A single tryptophan sits among the lysines and glutamates of the target, a Lacal_2735 family protein from Nonlabens, and the largely helical surface around it is the site addressed here by an antibody Fv. All structures and binding effects described are model predictions, and experiments could show something different.

The target sequence is: MDSGKEIERVKKQIEIKEKHYTQLISKAFKVAPKDRKWSERLCSIAKELKNEIQQLRIKMEQYQEV

The starting antibody is: VH: EVKLQESGGGLVQPGGSMKLSCVASGFTSSNYALSWVRQSPEKGLEWVAEIWNKANNYATHYAESVKGKFIISRDDSKSRLYLQMNSLRAEDTGIYYCVLTDYSPLYSVYWGQGTSVTVSS VL: DIQLTQSPAFMAASPGEKVTITCSVSSSDVGGDLHWYQQKSETSPKPWIYGTSNLASGVPVRFSGSGSGTSYSLTISSMEAEDAATYYCQQTIQWQPTFGGGTKLEIK

This is the structural model for those sequences.
Amino acid sequence: MDSGKEIERVKKQIEIKEKHYTQLISKAFKVAPKDRKWSERLCSIAKELKNEIQQLRIKMEQYQEV
Amino acid sequence: EVKLQESGGGLVQPGGSMKLSCVASGFTSSNYALSWVRQSPEKGLEWVAEIWNKANNYATHYAESVKGKFIISRDDSKSRLYLQMNSLRAEDTGIYYCVLTDYSPLYSVYWGQGTSVTVSS
Amino acid sequence: DIQLTQSPAFMAASPGEKVTITCSVSSSDVGGDLHWYQQKSETSPKPWIYGTSNLASGVPVRFSGSGSGTSYSLTISSMEAEDAATYYCQQTIQWQPTFGGGTKLEIK
Repeated sequence: MDSGKEIERVKKQIEIKEKHYTQLISKAFKVAPKDRKWSERLCSIAKELKNEIQQLRIKMEQYQEV
Repeated sequence: EVKLQESGGGLVQPGGSMKLSCVASGFTSSNYALSWVRQSPEKGLEWVAEIWNKANNYATHYAESVKGKFIISRDDSKSRLYLQMNSLRAEDTGIYYCVLTDYSPLYSVYWGQGTSVTVSS
Repeated sequence: DIQLTQSPAFMAASPGEKVTITCSVSSSDVGGDLHWYQQKSETSPKPWIYGTSNLASGVPVRFSGSGSGTSYSLTISSMEAEDAATYYCQQTIQWQPTFGGGTKLEIK
């Protein structure tokens, strides 16, 4: 398997997920004054996405060490 | 692959009850919601109810027009979403869709084929 | 409740014509939470444009979406027969999403 090609694939996934994370946090802030429960749900979804990003970063570091 | 298949629709008299079912499988993300959306000529597309996943204690939310009449539920062991509809009226007539919203990295929404509900005497 | 008003309700276009369908949102900036669906006869709605301007998978590049604030649009740069359908806008900034009333687009 080409590690360089796999690293680029994982990096692209991270970029997409980080953009979506930023959008979710911005949305949560925007809606909080009007609907606190919806804002809290958006934050919870964003937290799960952040964990996914962290796992992808660990995976990328493993390819770079080899 | 995400698969959604509704069933349980048909003809019912005003005041009657009906239970819709949806087989919902093929999701790999833990971050999604299940809902019912209906469509009628008079009101177009109308969100009806939503149920959260186990991590959110299966919390539910209803459109005001159906609150107290409809009950959304799910059975994860059978991969099924349900909508119990009570005290049906003519304005509840429409096509009912099972909808999955996946909150993963891409905005992904999946619709079933729909099941027809007709409330008529 | 956020109201979405689509215009026109009905439109016909010749092959090759540019088509613009609009979605006006009542009093809120829905930004990246404005989406478009395509629905053909006897089928369920299909996601078409999400986040105002992102094409869903498989959507031809002749489609584009734009807008901000309270005014959003779906544009077809050159009408094709397969584009005849009803188009709906949707907001998801609120917990309860709402839909526009639809724009029925026919081919001349």

Residues are numbered sequentially along each chain, not by an antibody scheme. At the outset, heavy-chain N31 and Y103 rest on target I45, and heavy-chain W52 lies against target R41. Heavy-chain P105 and L106 cover target I16, K17 and H20. Light-chain D33 forms a salt bridge with target K27, while light-chain I93 and W95 meet the stretch from target K30 to the tryptophan, W38. Each mutant is built on the current lead, initially this antibody, and compared with it.

The heavy-chain Y103->E mutant ranks worse. The tyrosine in CDR-H3 lies against target I45, whereas the glutamate version cannot be placed with confidence. A negative charge may be unwelcome beside this hydrophobic residue and the nearby target E48.

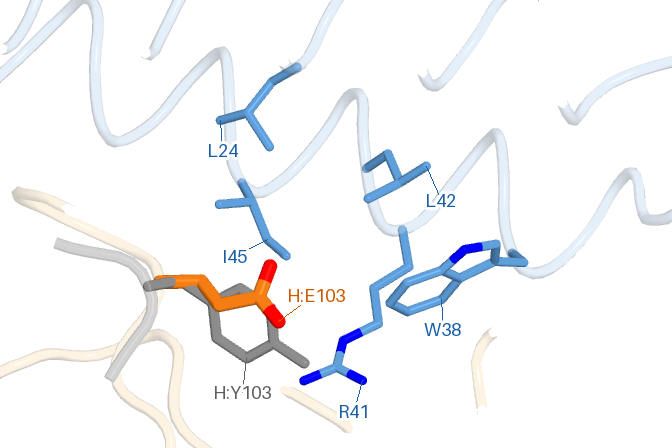
Heavy-chain Y103->E is shown near target R41, L42 and I45, with the old side chain gray, the new one orange and target residues blue. Dashes in these pictures mark polar contacts in a single prediction; the text counts only contacts that most of the models share.

Heavy-chain P105->T gives a poorer predicted binder. The proline leans on target K17 and hydrogen-bonds through its backbone to target H20. No reliable pose emerges with threonine, so the contacts cannot say what has changed.

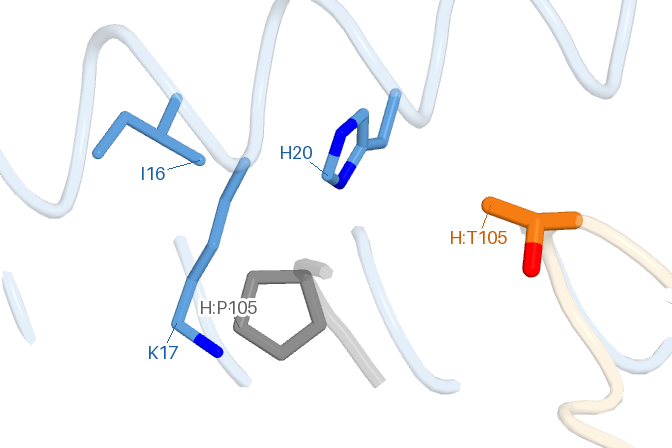
Heavy-chain P105->T is laid onto the earlier design's pose beside target I16, K17 and H20.

With heavy-chain A33->S/light-chain Q94->N, predicted binding is reduced. The alanine has no persistent contact with the target, and the glutamine only grazes target W38. The mutant's placement is uncertain, and the loss cannot be assigned to either replacement.

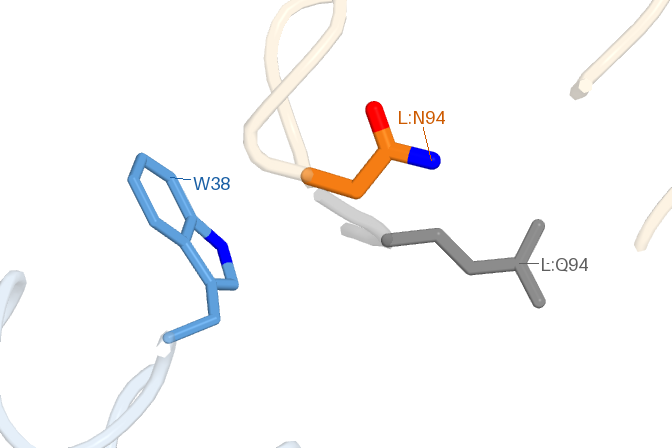
Light-chain Q94->N is shown beside target W38.

Predicted binding is improved by heavy-chain N56->Q, and this mutant becomes the current lead. The asparagine in CDR-H2 hardly reaches target S44, but glutamine hydrogen-bonds to both S44 and R41. Its extra methylene probably brings the same amide group within range of these partners. Hydrogen bonds also appear from the heavy-chain Y103 backbone to target H20 and from heavy-chain S104 to target E52.

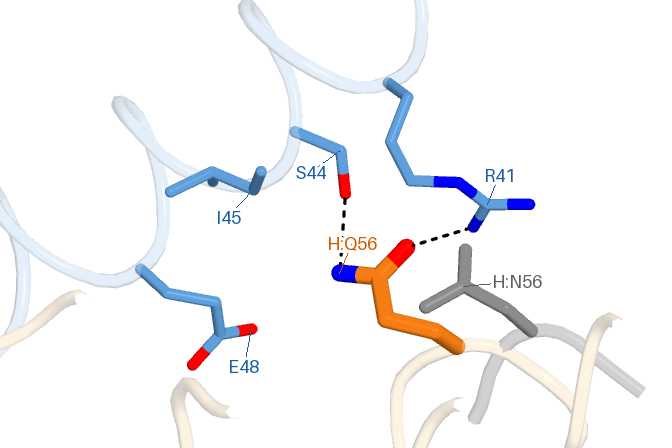
Heavy-chain N56->Q is shown with target R41, S44, I45 and E48.

Heavy-chain N31->K leaves predicted binding essentially unchanged, and the lead stands. The asparagine contacts target I45 and E48 and hydrogen-bonds to the I45 backbone, while lysine only brushes E48 despite their opposite charges. New CDR-H2 contacts with target S44 and E48 may offset both this loss and that of CDR-H3 hydrogen bonds to target H20 and E52.

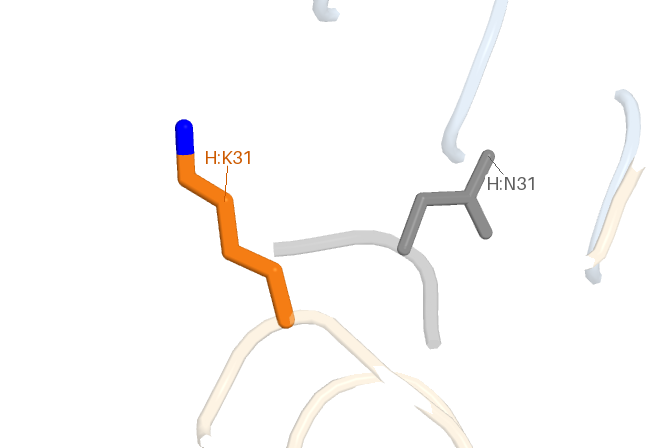
Heavy-chain N31->K is shown with the old binder laid onto the new pose and no target residue close enough to draw.

The heavy-chain L106->R mutant ranks about level with the lead and is not kept. Leucine sits against target H20, whereas arginine lies on target W38, an aromatic surface of the kind arginine often favors. Heavy-chain Y103 gains contact with target L49, but heavy-chain W52 loses its packing on target R41, suggesting an even exchange.

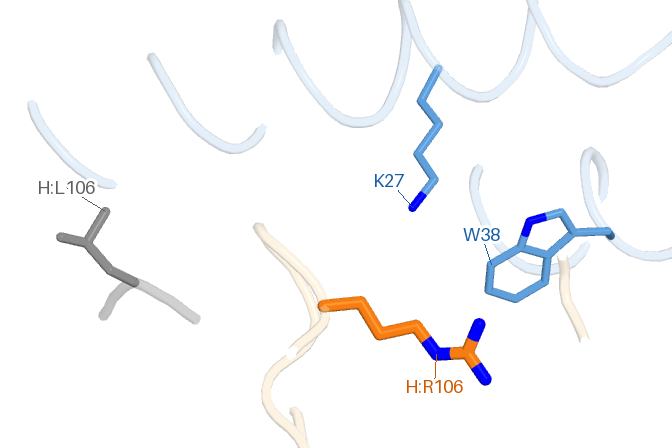
Heavy-chain L106->R is shown near target K27 and W38, with the old binder laid onto the new pose.

Heavy-chain A59->P makes the antibody less likely to bind, by the model. Proline packs against target R41, which alanine scarcely meets. However, heavy-chain Q56 loses its hydrogen bond to that arginine, and the heavy-chain Y103 backbone loses its bond to target H20. The rigid ring may disturb CDR-H2 at a cost greater than the added contact repays.

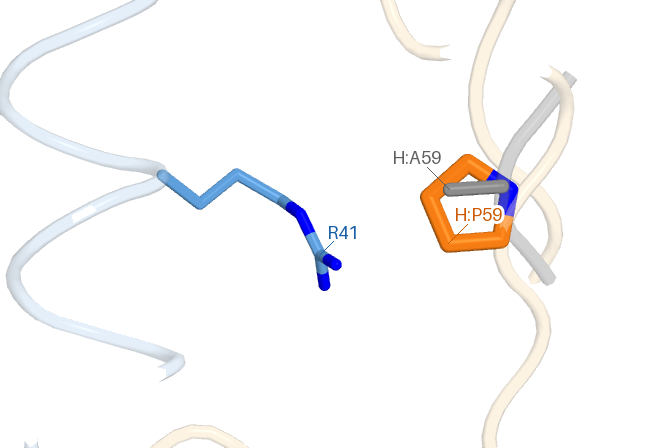
Heavy-chain A59->P is shown beside target R41.

Predicted binding is weaker with light-chain D33->W. Both side chains lie along target K27, but the salt bridge goes with the aspartate, and the heavy-chain P105 backbone also loses its hydrogen bond to target H20. A bulky ring seems a poor substitute for a small polar partner to the lysine.

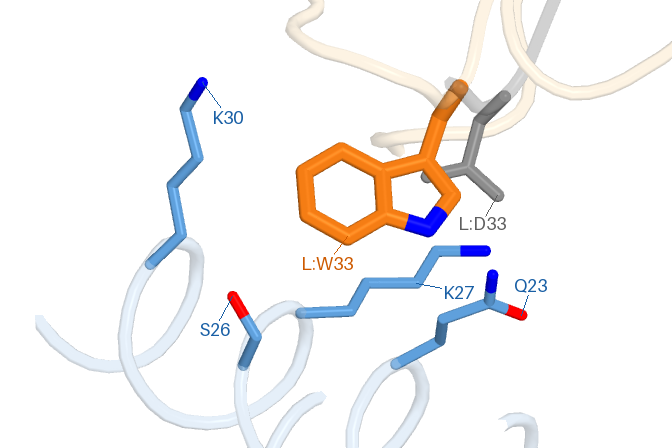
Light-chain D33->W is shown among target Q23, S26, K27 and K30.

The light-chain D29->F/W95->L mutant is a far poorer predicted binder. In the lead, the aspartate only skims target K30, while the tryptophan packs against target W38. Losing this aromatic pairing is a plausible cause, but the replacements come together and the model finds no dependable pose for them.

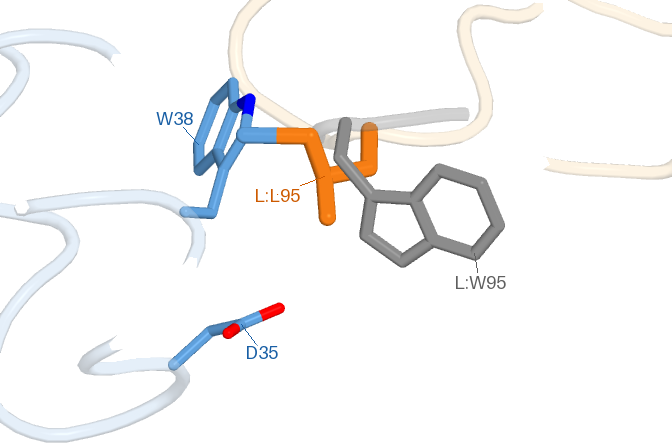
Light-chain W95->L is shown with target D35 and W38.

Heavy-chain W52->F/P105->I ranks better, and both replacements pass into the new lead. Phenylalanine keeps the tryptophan's contacts with target R41 and I45 and adds target W38. Isoleucine packs against target H20, where proline offered a backbone hydrogen bond. Heavy-chain Q56 settles more closely on target S44 and I45, although heavy-chain N31 loses contact with I45 and E48. The smaller ring may let CDR-H2 sit closer, but neither replacement can be credited separately.

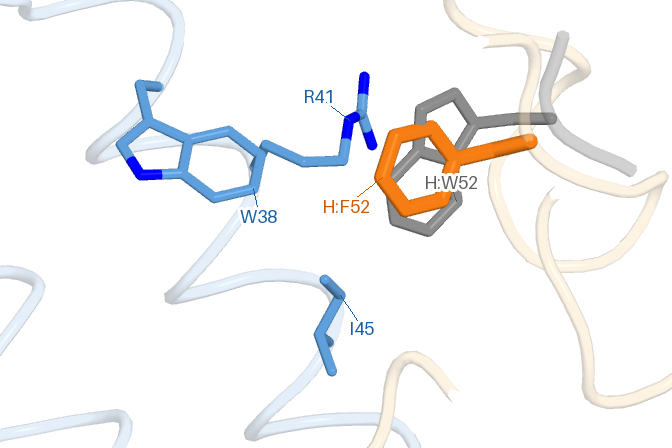
Heavy-chain W52->F is shown against target W38, R41 and I45.

Predicted binding is greatly reduced by heavy-chain F52->V/Y103->A. Valine retains target R41 but gives up W38 and I45. Alanine loses the tyrosine's packing on target I45 and E48 and its hydrogen bond to E48, leaving a backbone bond to target H20. Heavy-chain Q56 also loses its hold on target S44 and I45. Shrinking both side chains probably leaves I45 poorly covered, though their individual shares are unknown.

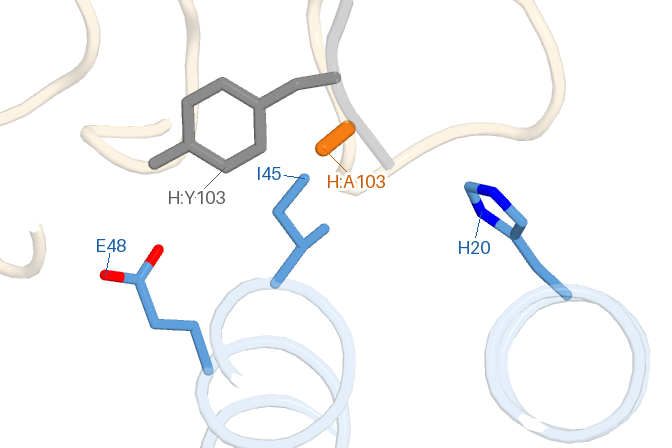
Heavy-chain Y103->A is shown with target H20, I45 and E48.

For heavy-chain Y103->Q/light-chain D33->N, predicted binding is about the same, so the lead is retained. Glutamine preserves the hydrogen bond to target E48 without the tyrosine's packing, and heavy-chain N53 gains a bond to the same glutamate. Asparagine still lies along target K27 and exchanges the salt bridge for a hydrogen bond, suggesting that a charge is dispensable there.

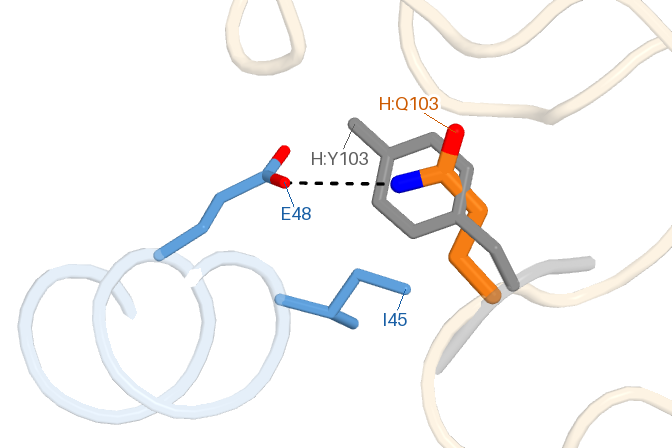
Heavy-chain Y103->Q, from the double mutant, is shown beside target I45 and E48.

Heavy-chain Y103->Q alone also ranks level with the lead and is set aside. Like tyrosine, the glutamine rests on target I45 and hydrogen-bonds to target E48, and heavy-chain N53 again joins in at E48. An aromatic ring thus appears unnecessary. The contrast with glutamate points to charge as the earlier problem, although that mutant had a different background.

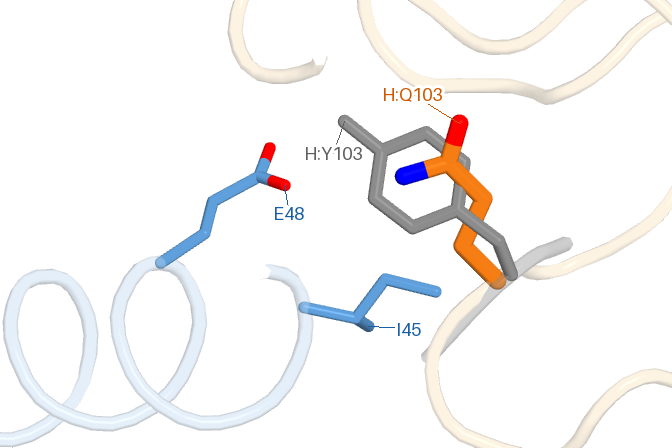
Heavy-chain Y103->Q, as a single replacement, is shown with target I45 and E48.

Heavy-chain I105->D makes little difference to predicted binding and is not adopted. The isoleucine's packing on target H20 gives way to a backbone hydrogen bond with that histidine and a salt bridge with target K17. Around target E48, heavy-chain N31 and N53 gain contacts as Y103 loses them. Hydrophobic packing and charge pairing seem to serve comparably at this position.

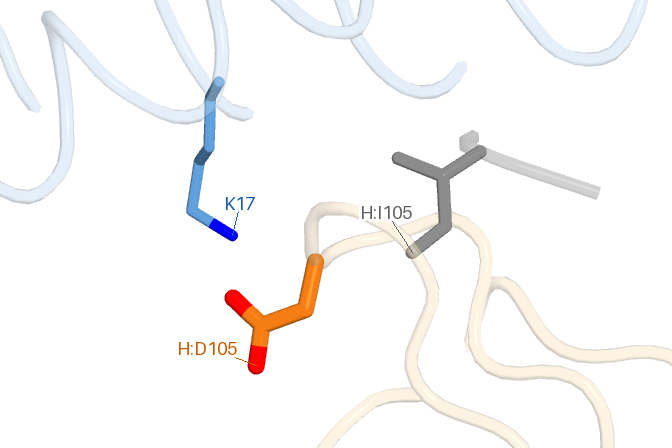
Heavy-chain I105->D is shown near target K17, with the old binder laid onto the new pose.

The heavy-chain Y103->M/light-chain D33->S mutant is neither a better nor a poorer predicted binder, and the lead stays. Methionine makes only glancing contact with target L24 and I45 and lacks the tyrosine's hydrogen bond to target E48, so that bond appears optional. Serine replaces the salt bridge to target K27 with a hydrogen bond, and heavy-chain S104 gains one to target H20.

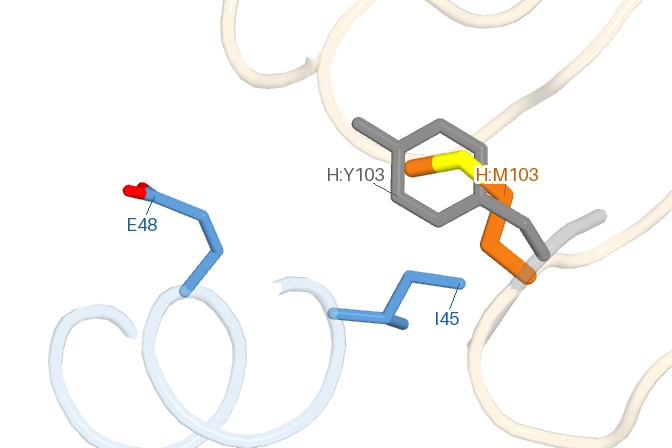
Heavy-chain Y103->M is shown near target I45 and E48.

The reversion heavy-chain Q56->N ranks far worse. Glutamine hydrogen-bonds to target R41, S44 and E48 and to the S44 backbone, while packing against S44 and I45. Asparagine keeps only the side-chain bonds to S44 and E48, and heavy-chain Y103 no longer packs on E48. Since the amides differ by just a methylene, reach is the likely explanation.

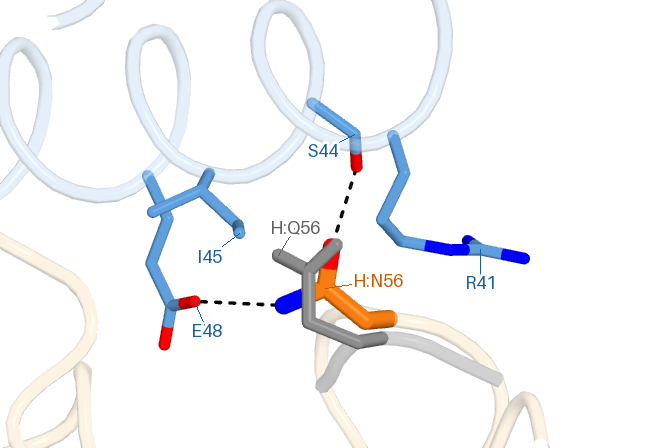
Heavy-chain Q56->N is shown with target R41, S44, I45 and E48.

Predicted binding is stronger with heavy-chain S104->T, which becomes the current lead. Serine sits at the fringe of target H20, L24, I45 and L49, whereas threonine packs against L49, presumably through its added methyl group. Heavy-chain N31 gains a hydrogen bond to target E48, although heavy-chain F52 and H61 lose their packing on target I45 and W38, respectively.

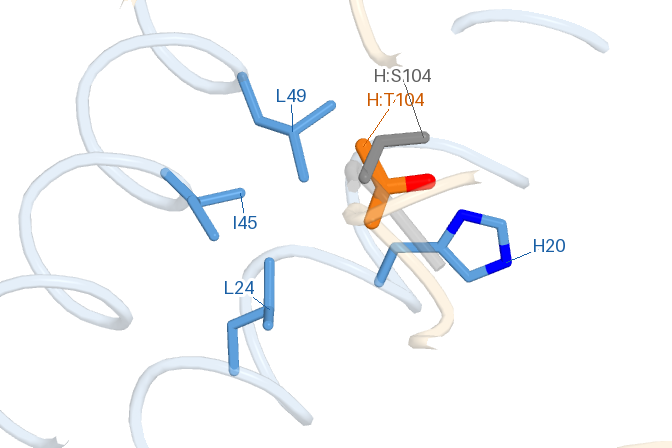
Heavy-chain S104->T is shown among target H20, L24, I45 and L49.

With heavy-chain T104->I, predicted binding is roughly unchanged, and threonine is retained. Isoleucine keeps the contact with target L49 and extends to target H20, while heavy-chain T60 and H61 pick up target K37. These additions bring no clear benefit, suggesting that a branched side chain reaching L49 is sufficient.

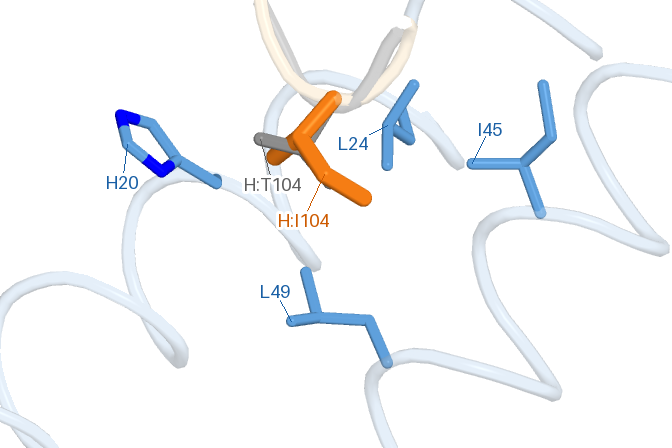
Heavy-chain T104->I is shown among target H20, L24, I45 and L49.

The best design overall carries heavy-chain W52->F/N56->Q/S104->T/P105->I with the original light chain. It ranks far better than the starting antibody, and its interface is predicted with confidence.

Its sequence is: VH: EVKLQESGGGLVQPGGSMKLSCVASGFTSSNYALSWVRQSPEKGLEWVAEIFNKAQNYATHYAESVKGKFIISRDDSKSRLYLQMNSLRAEDTGIYYCVLTDYTILYSVYWGQGTSVTVSS VL: DIQLTQSPAFMAASPGEKVTITCSVSSSDVGGDLHWYQQKSETSPKPWIYGTSNLASGVPVRFSGSGSGTSYSLTISSMEAEDAATYYCQQTIQWQPTFGGGTKLEIK

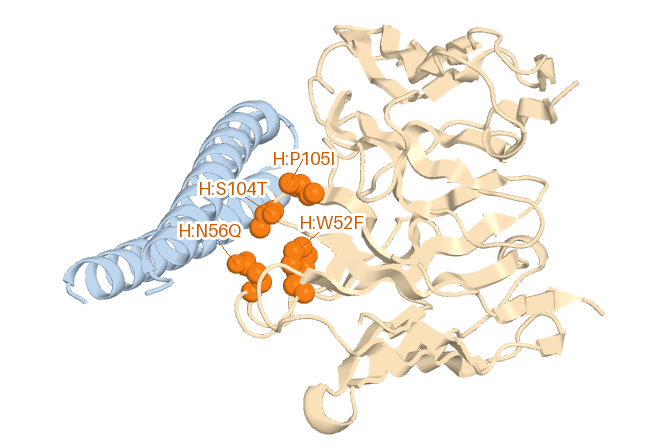
The whole final complex is shown with the target pale blue, the binder pale orange and the side chains that differ from the start as orange spheres.

The predictions favor a binder that engages the target helix running from R41 to L49 with side chains of adequate reach. The clearest preference is for glutamine over asparagine at heavy-chain 56, where it spans target R41, S44, I45 and E48. Heavy-chain 104 is best served by a branched residue, threonine or isoleucine, against target L49. Phenylalanine at heavy-chain 52, on target R41, is favored in combination with isoleucine at 105, on target H20, and aspartate does about as well at 105 by pairing with target K17. Heavy-chain 103 accepts sizeable uncharged residues, whether tyrosine, glutamine or methionine, near target I45.

On the light chain, the model favors a small polar or acidic residue at 33 facing target K27, and the final interface retains I93 and W95 against target V31 and W38. The replacements to avoid are glutamate at heavy-chain 103, proline at heavy-chain 59, threonine at heavy-chain 105 and tryptophan at light-chain 33. The predictions also disfavor heavy-chain A33->S/light-chain Q94->N and, much more strongly, the pairs that remove aromatic rings from the interface, heavy-chain F52->V/Y103->A and light-chain D29->F/W95->L.